Biochemist: The target is the MI domain of the pre-mRNA-splicing factor Cwc22 from Aspergillus fumigatus, and the binder is a nanobody.

Target sequence: NLRRTIYLTIMSSIDFEECCHKLMKISLPPGLEPELPSMIIECCSQERTYSKFYGLIGERFAKINRLWSDLFEAAFAKYYDTIHRYETNRLRNIARFFGHMLSTDAIGWHVMSVIHL

Starting nanobody: EVQLVESGGGLVQPGGSLTLSCAASGFTFSKSPMAWYRQAPGKKRELVAGIESNGSTYYMDSVKGRFTISRDNAKNSVYLQMNSLRAEDTAVYYCARMVVSSDDYDIHGHWGQGTLVTVSS

Co-folded model of the target and the binder:
């Protein structure tokens, strides 16, 4: 299925440049575009420690097309809605991923309107 | 050293208006996202409005249409124009510089001392 294809593409890539190249070639059926950001974040969350590999992939996609930046912004909101489901390590990896996205201007700071500090 | 100095708070009647100002120093203001937060007694500090370095703005739902955030990069200043004030707007208002930590990528703010806004008959 689509999620498995994305997963295997990410896991088989040597670096983020190759990974982005391969992911851009995947044919995404209309309406399934959110599967790509979802799987990138899922794979990131499963790592023992945060890898910059994932932040770089997310950044690249968000900067090439408003579609992707919008979808990563929506994923930010979903992350905070479901924060109670994640283990502490997964929370750290996801937070670092979105920290990278914010610090590189890949997604807009307006996403902060959905969280309380 | 980062310094954020809020001013413009005071006592105002319901339906009134007030302009808050924040003077910033100690960082590259023009490249920094800025925000206003507020904290009422016994409540959590909450976002009111934010403004990105490119001028894009965002607001909490309860203040949309009533409050306007703006910035002046030449004066290193952030403003919050508050119109149609209500009793529930009573709080200490804080200017914030939004930061992602380089060490652990945590999101946090550098905060000022705050300025008190009281909306009361």

Which site are we discussing?

Structural biologist: A mostly helical surface that includes target Y50, K52, F76 and much of the stretch from A95 to L117. Numbering is sequential along each chain. All structures are computer models, and effects on binding are predicted from them rather than measured.

Biochemist: The first trial is Y58F+M98W+Y105F, in the binder's CDR2 and CDR3 loops. What happens?

Structural biologist: It scores far above the starting design, which has no reliable placement on the target. Binder F58 now rests on target W109 and H110, binder W98 on target W109 and M112, and binder F105 on target F76, A95, M112 and I115. Aromatic rings plausibly suit this largely nonpolar surface, though no single mutation can take the credit. This becomes the current lead.

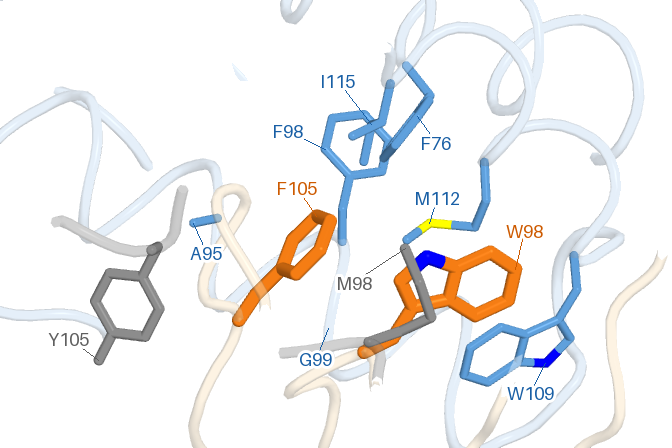
Y105F and M98W near target F76, W109 and M112, with the old binder laid onto the new pose (old side chains gray, new orange, target residues blue). Here and below, any dashes link polar atoms that lie close in one sampled model; only those that persist from model to model count as bonds in the text.

Biochemist: What about W98L+S102G+F105L?

Structural biologist: It scores about level with the current lead and is not kept. The binder shifts: L98 retains target W109 but loses M112, while L105 meets target Y80, I83 and A95. The backbone hydrogen bond from binder position 102 moves from target S103 to R96. Gains and losses may cancel.

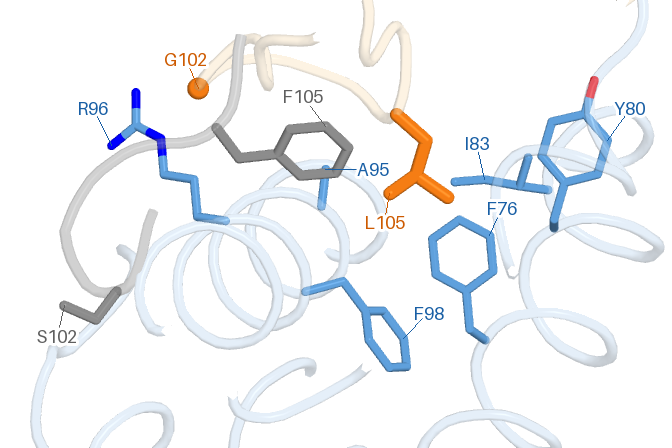
F105L and S102G near target Y80, I83, A95 and R96, with the old binder laid onto the new pose.

Biochemist: And P33H, in CDR1?

Structural biologist: That is predicted to diminish binding, so proline stays. Either residue lies against target W109, but with histidine the binder loses hydrogen bonds elsewhere, to target S103, M112 and H116. The new packing around the interface apparently fails to compensate.

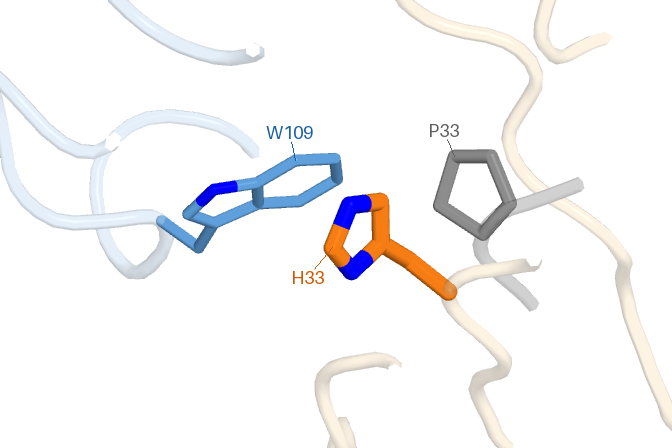
P33H beside target W109.

Biochemist: How does F58L fare?

Structural biologist: Predicted binding is essentially unchanged, and F58 remains. Leucine covers the same target residues, W109 and H110, suggesting that a nonpolar side chain without a ring can serve in this design.

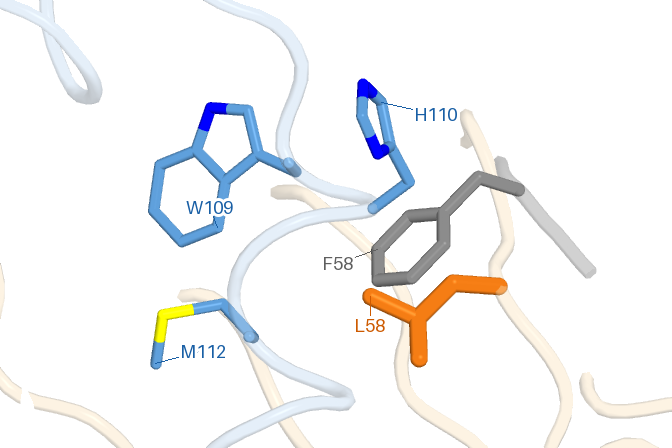
F58L beside target W109, H110 and M112.

Biochemist: What does G109I do in CDR3?

Structural biologist: It is predicted to boost binding and joins the current lead. Glycine has no consistent contact, whereas isoleucine grazes target M112 and L117. The pose also shifts: binder E52 gains a hydrogen bond to the backbone of target W109, binder D104 gains a backbone hydrogen bond with target R96, and binder F105 now lies against target R96 and H100. The benefit may owe more to this rearrangement than to the isoleucine's light touch.

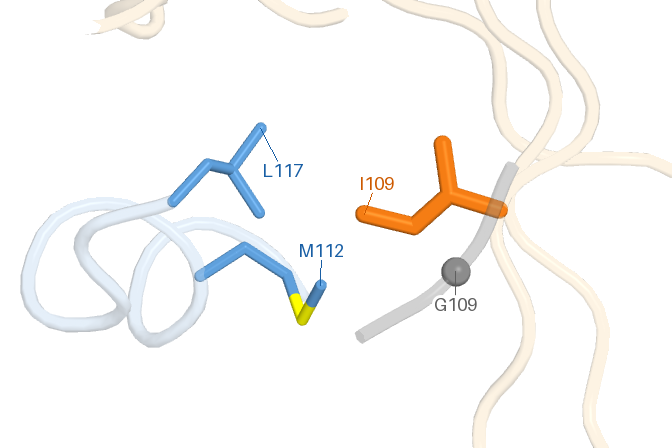
G109I near target M112 and L117.

Biochemist: What comes of W98E?

Structural biologist: It scores far below the current lead and is dropped. Tryptophan covers target W109 and M112, and with glutamate the binder cannot be placed reliably. A small, charged side chain is probably a poor partner for that nonpolar patch.

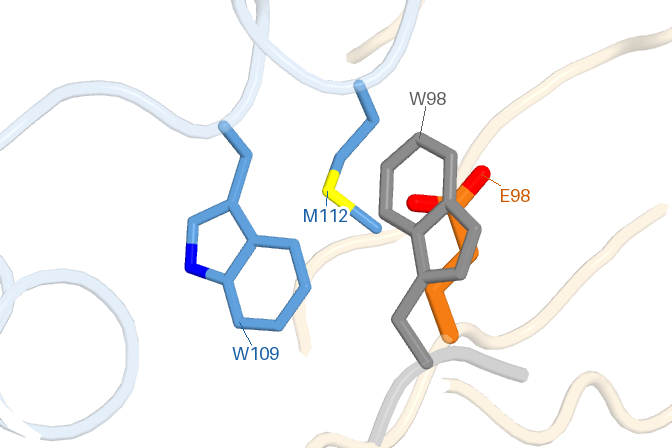
W98E with target W109 and M112.

Biochemist: And V100Q+D104W+F105Y, all in CDR3?

Structural biologist: The combination is predicted to diminish binding sharply and is discarded. In the current lead, V100 sits against target G99, S103 and W109, while binder D104 and F105 both engage target R96. The variant has no dependable pose, so contacts cannot tell us which mutation is responsible.

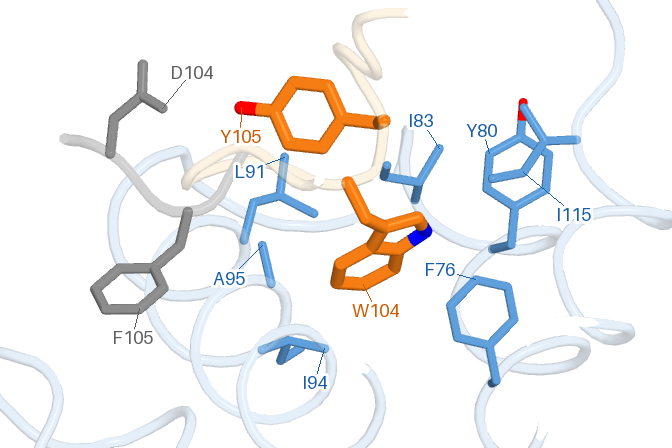
D104W and F105Y near target F76, Y80 and A95, with the old binder laid onto the new pose.

Biochemist: How about P33H+F105Y+H108E?

Structural biologist: This trial scores above the current lead and replaces it. Binder H33 keeps proline's packing against target W109 and adds a hydrogen bond to it. Binder Y105 stays on target R96, leaves H100, and reaches Y50 and K52, hydrogen bonding to the lysine, which its hydroxyl makes possible. Binder position 108 has no lasting contact before or after. P33H alone is unfavorable in the earlier pose, so its effect may depend on context, and the credit here cannot be divided.

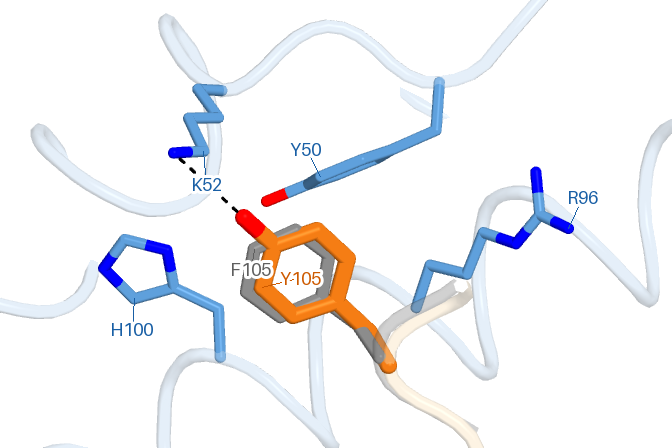
F105Y among target Y50, K52, R96 and H100.

Biochemist: What is predicted for H33R+E52N+W98L?

Structural biologist: It is predicted to diminish binding, so the current lead stands. Binder R33 forms a salt bridge with target D105, and binder N52 hydrogen bonds to the same aspartate, but both positions give up hydrogen bonds to target W109. Binder L98 also loses target M112. The new polar contacts seem insufficient to replace the old ones.

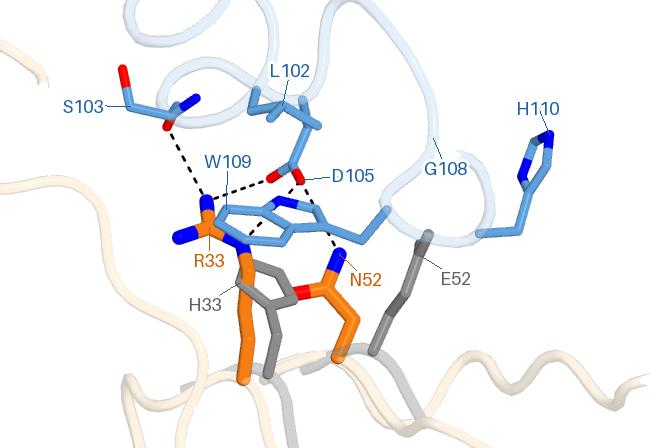
H33R and E52N near target S103, D105 and W109.

Biochemist: And H33P+V99G+I107L?

Structural biologist: It scores about the same and is not adopted. Proline loses the hydrogen bond to target W109, which binder position 99 only skims either way. Binder L107 keeps target M112 but trades G99 and L102 for W109. A new hydrogen bond from binder Y105 to target H100 may help offset the losses.

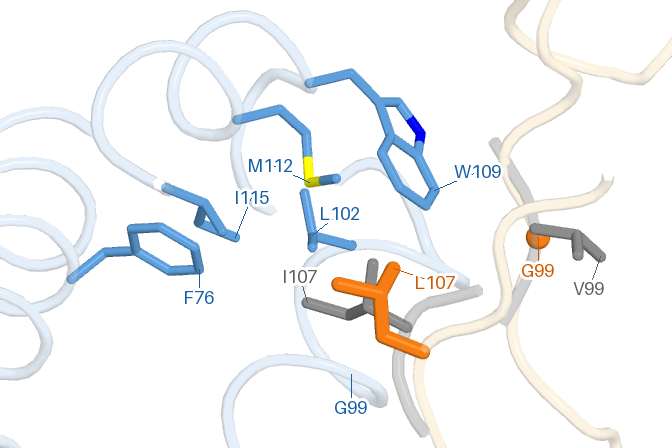
I107L and V99G near target G99, L102, W109 and M112.

Biochemist: What about V99I alone?

Structural biologist: There is no appreciable change in predicted binding, and valine stays. Both side chains only brush target W109, so this position probably contributes little directly.

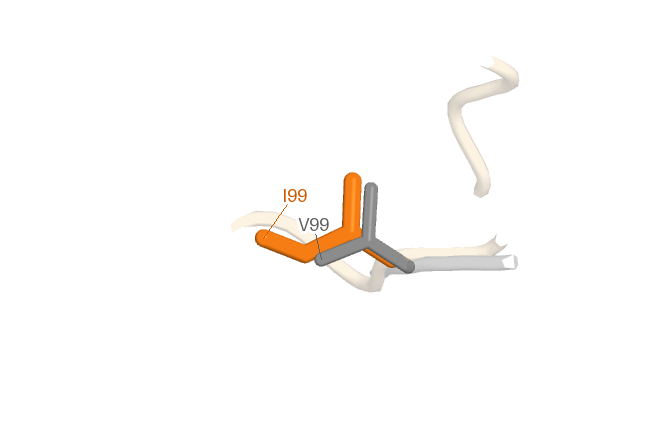
V99I, with no target residue close enough to be drawn.

Biochemist: How does F58Y+V100H+Y105N compare?

Structural biologist: It scores far below the current lead and is set aside, with no trustworthy pose. The mutations alter the binder's contacts with target W109 and H110, with G99 and S103, and with Y50, K52 and R96, all at once. Histidine may fit poorly where valine lies against the helix, but this trial does not isolate that.

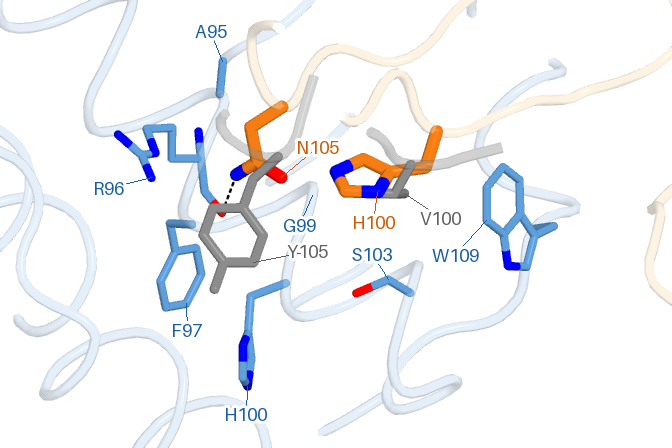
Y105N and V100H near target R96, G99, S103 and W109.

Biochemist: And H33F+W98L+Y105N?

Structural biologist: This set is predicted to diminish binding and is not carried forward. Binder F33 touches target W109 without histidine's hydrogen bond, while L98 still reaches target W109 and M112. Binder N105 hydrogen bonds to the backbone of target R96 but loses Y50 and K52. Smaller side chains and the missing bond to W109 could each matter.

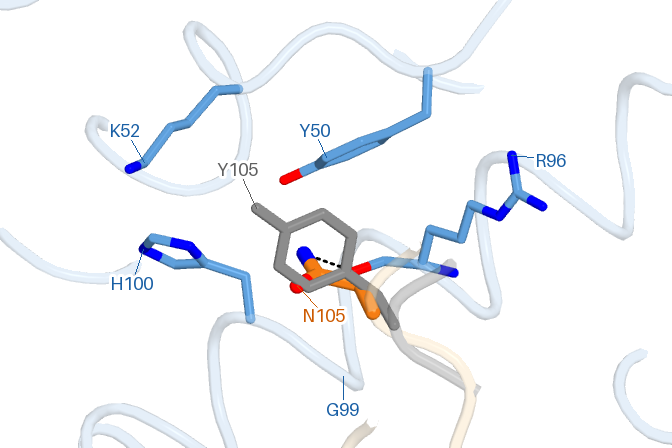
Y105N with target Y50, K52, R96 and H100.

Biochemist: What happens with H33F+V100I+Y105E?

Structural biologist: It scores far below the current lead, which stays. No convincing pose emerges, so any explanation is tentative. Phenylalanine cannot make histidine's hydrogen bond to target W109, isoleucine adds bulk beside target G99, and glutamate removes the ring that lies against target Y50, K52 and R96.

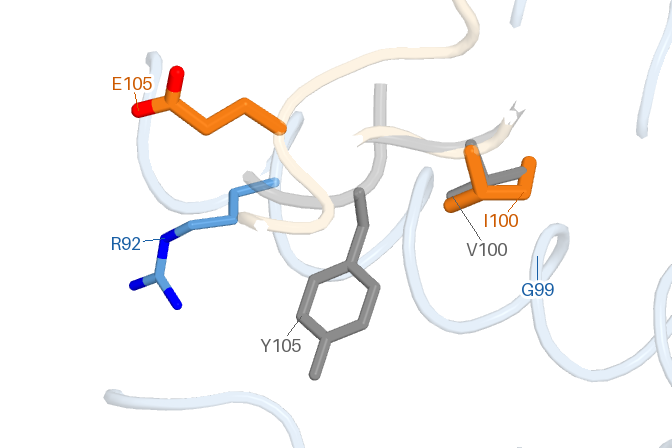
Y105E and V100I near target R92 and G99, with the old binder laid onto the new pose.

Biochemist: What about H33R+F58Y+D106E?

Structural biologist: It is predicted to diminish binding greatly and is rejected. Binder R33 makes a salt bridge with target D105, and binder E106, at a previously unengaged position, makes one with target R96. However, binder Y58 leaves target W109 for S113, and binder positions 33 and 52 lose their hydrogen bonds to W109. I infer that holding this tryptophan matters more than adding charge pairs.

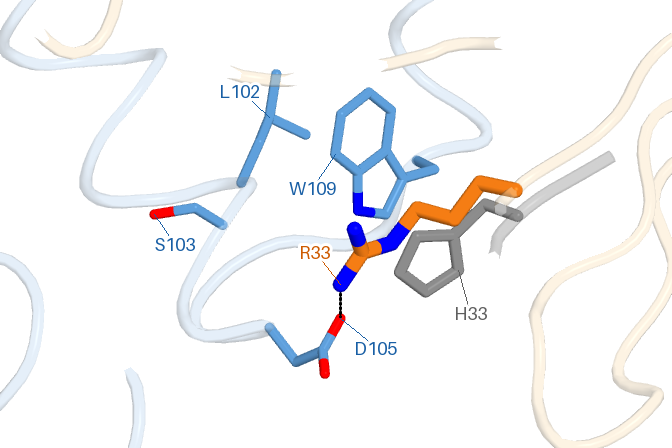
H33R near target S103, D105 and W109.

Biochemist: How does W98E fare on the current lead, now that it carries H33, Y105 and E108?

Structural biologist: It scores far below, so tryptophan is retained. This time there is a pose, in which binder E98 touches target W109 but no longer M112. Extra framework contacts do not rescue it, consistent with a cost for putting charge against nonpolar side chains.

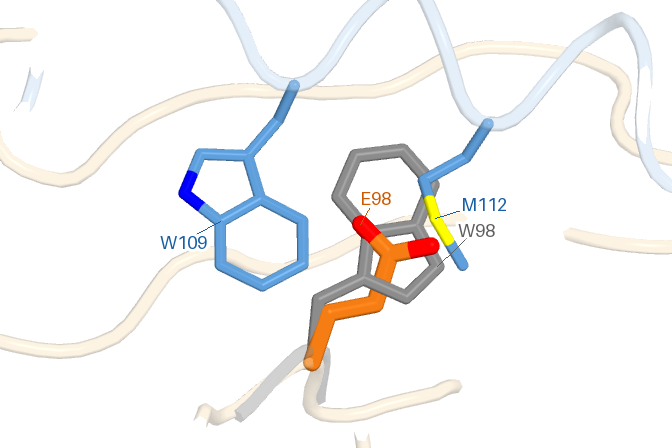
W98E beside target W109 and M112.

Biochemist: And H33F+F58L+D104T?

Structural biologist: That is predicted to diminish binding severely and is dropped. The original binder residues contact target W109, H110 and R96, whereas the variant has no reliable placement. F58L alone is neutral in an earlier design, which points toward the other mutations or the combination.

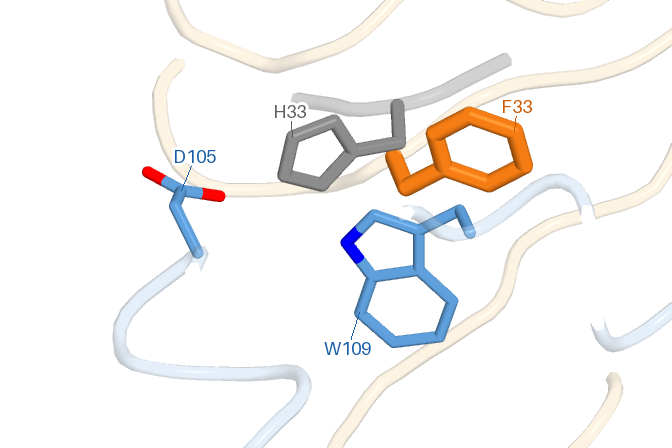
H33F near target D105 and W109.

Biochemist: What about H33F+F58L+D104S?

Structural biologist: It too scores far below the current lead, again without a credible pose. Serine in place of threonine offers no rescue. Binder D104 may suit the positive charge of target R96, but both trials also change the residues facing target W109, so the cause remains open.

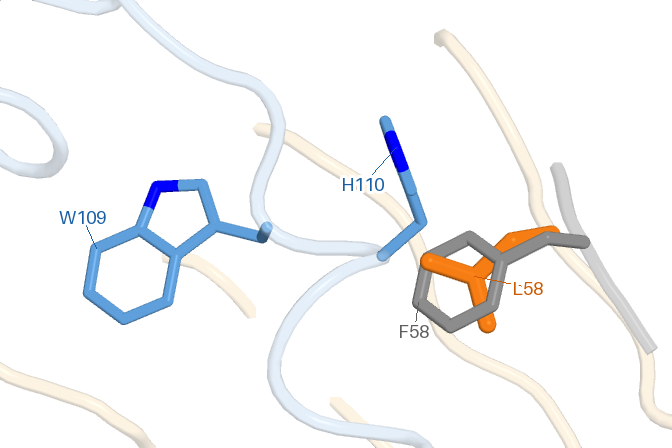
F58L beside target W109 and H110.

Biochemist: Which design is best overall?

Structural biologist: The one carrying P33H+Y58F+M98W+H108E+G109I, with position 105 back at its original tyrosine. It scores far above the start, and its predicted interface is moderately confident.

Final nanobody: EVQLVESGGGLVQPGGSLTLSCAASGFTFSKSHMAWYRQAPGKKRELVAGIESNGSTFYMDSVKGRFTISRDNAKNSVYLQMNSLRAEDTAVYYCARWVVSSDDYDIEIHWGQGTLVTVSS

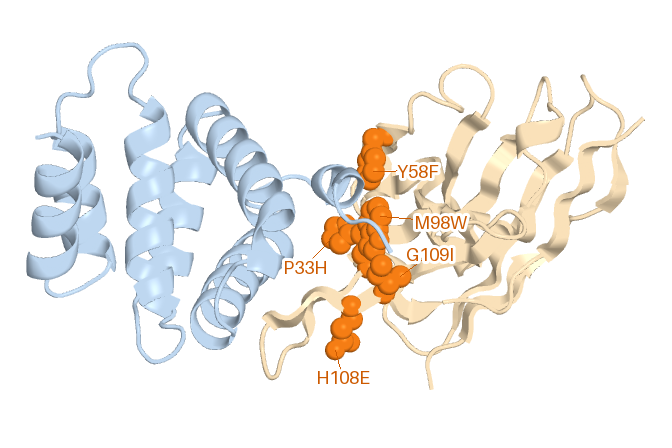
The whole final complex, with the target pale blue, the binder pale orange and side chains that differ from the start as orange spheres.

Biochemist: So what does this target want from a binder?

Structural biologist: The predictions favor surrounding target W109 with packing and hydrogen bonds. On the binder, that means a large nonpolar residue at 98, where tryptophan also covers target M112, a nonpolar one such as phenylalanine at 58, and hydrogen bonding from H33 and E52.

In CDR3, the favored design sets compact V100 and nonpolar I107 against the helix around target G99, D104 beside target R96, and Y105 against target Y50, K52 and R96. Isoleucine is preferred over glycine at binder position 109. Framework Y37, R45 and W111 meet target L117, while framework L47 and M60 meet target S113.

The clearest thing to avoid is glutamate at binder position 98. The predictions also disfavor trading contacts with target W109 for salt bridges. Every variant that replaces binder V100 or D104, or puts phenylalanine or arginine at 33, scores lower too, though those mutations only ever appear alongside others.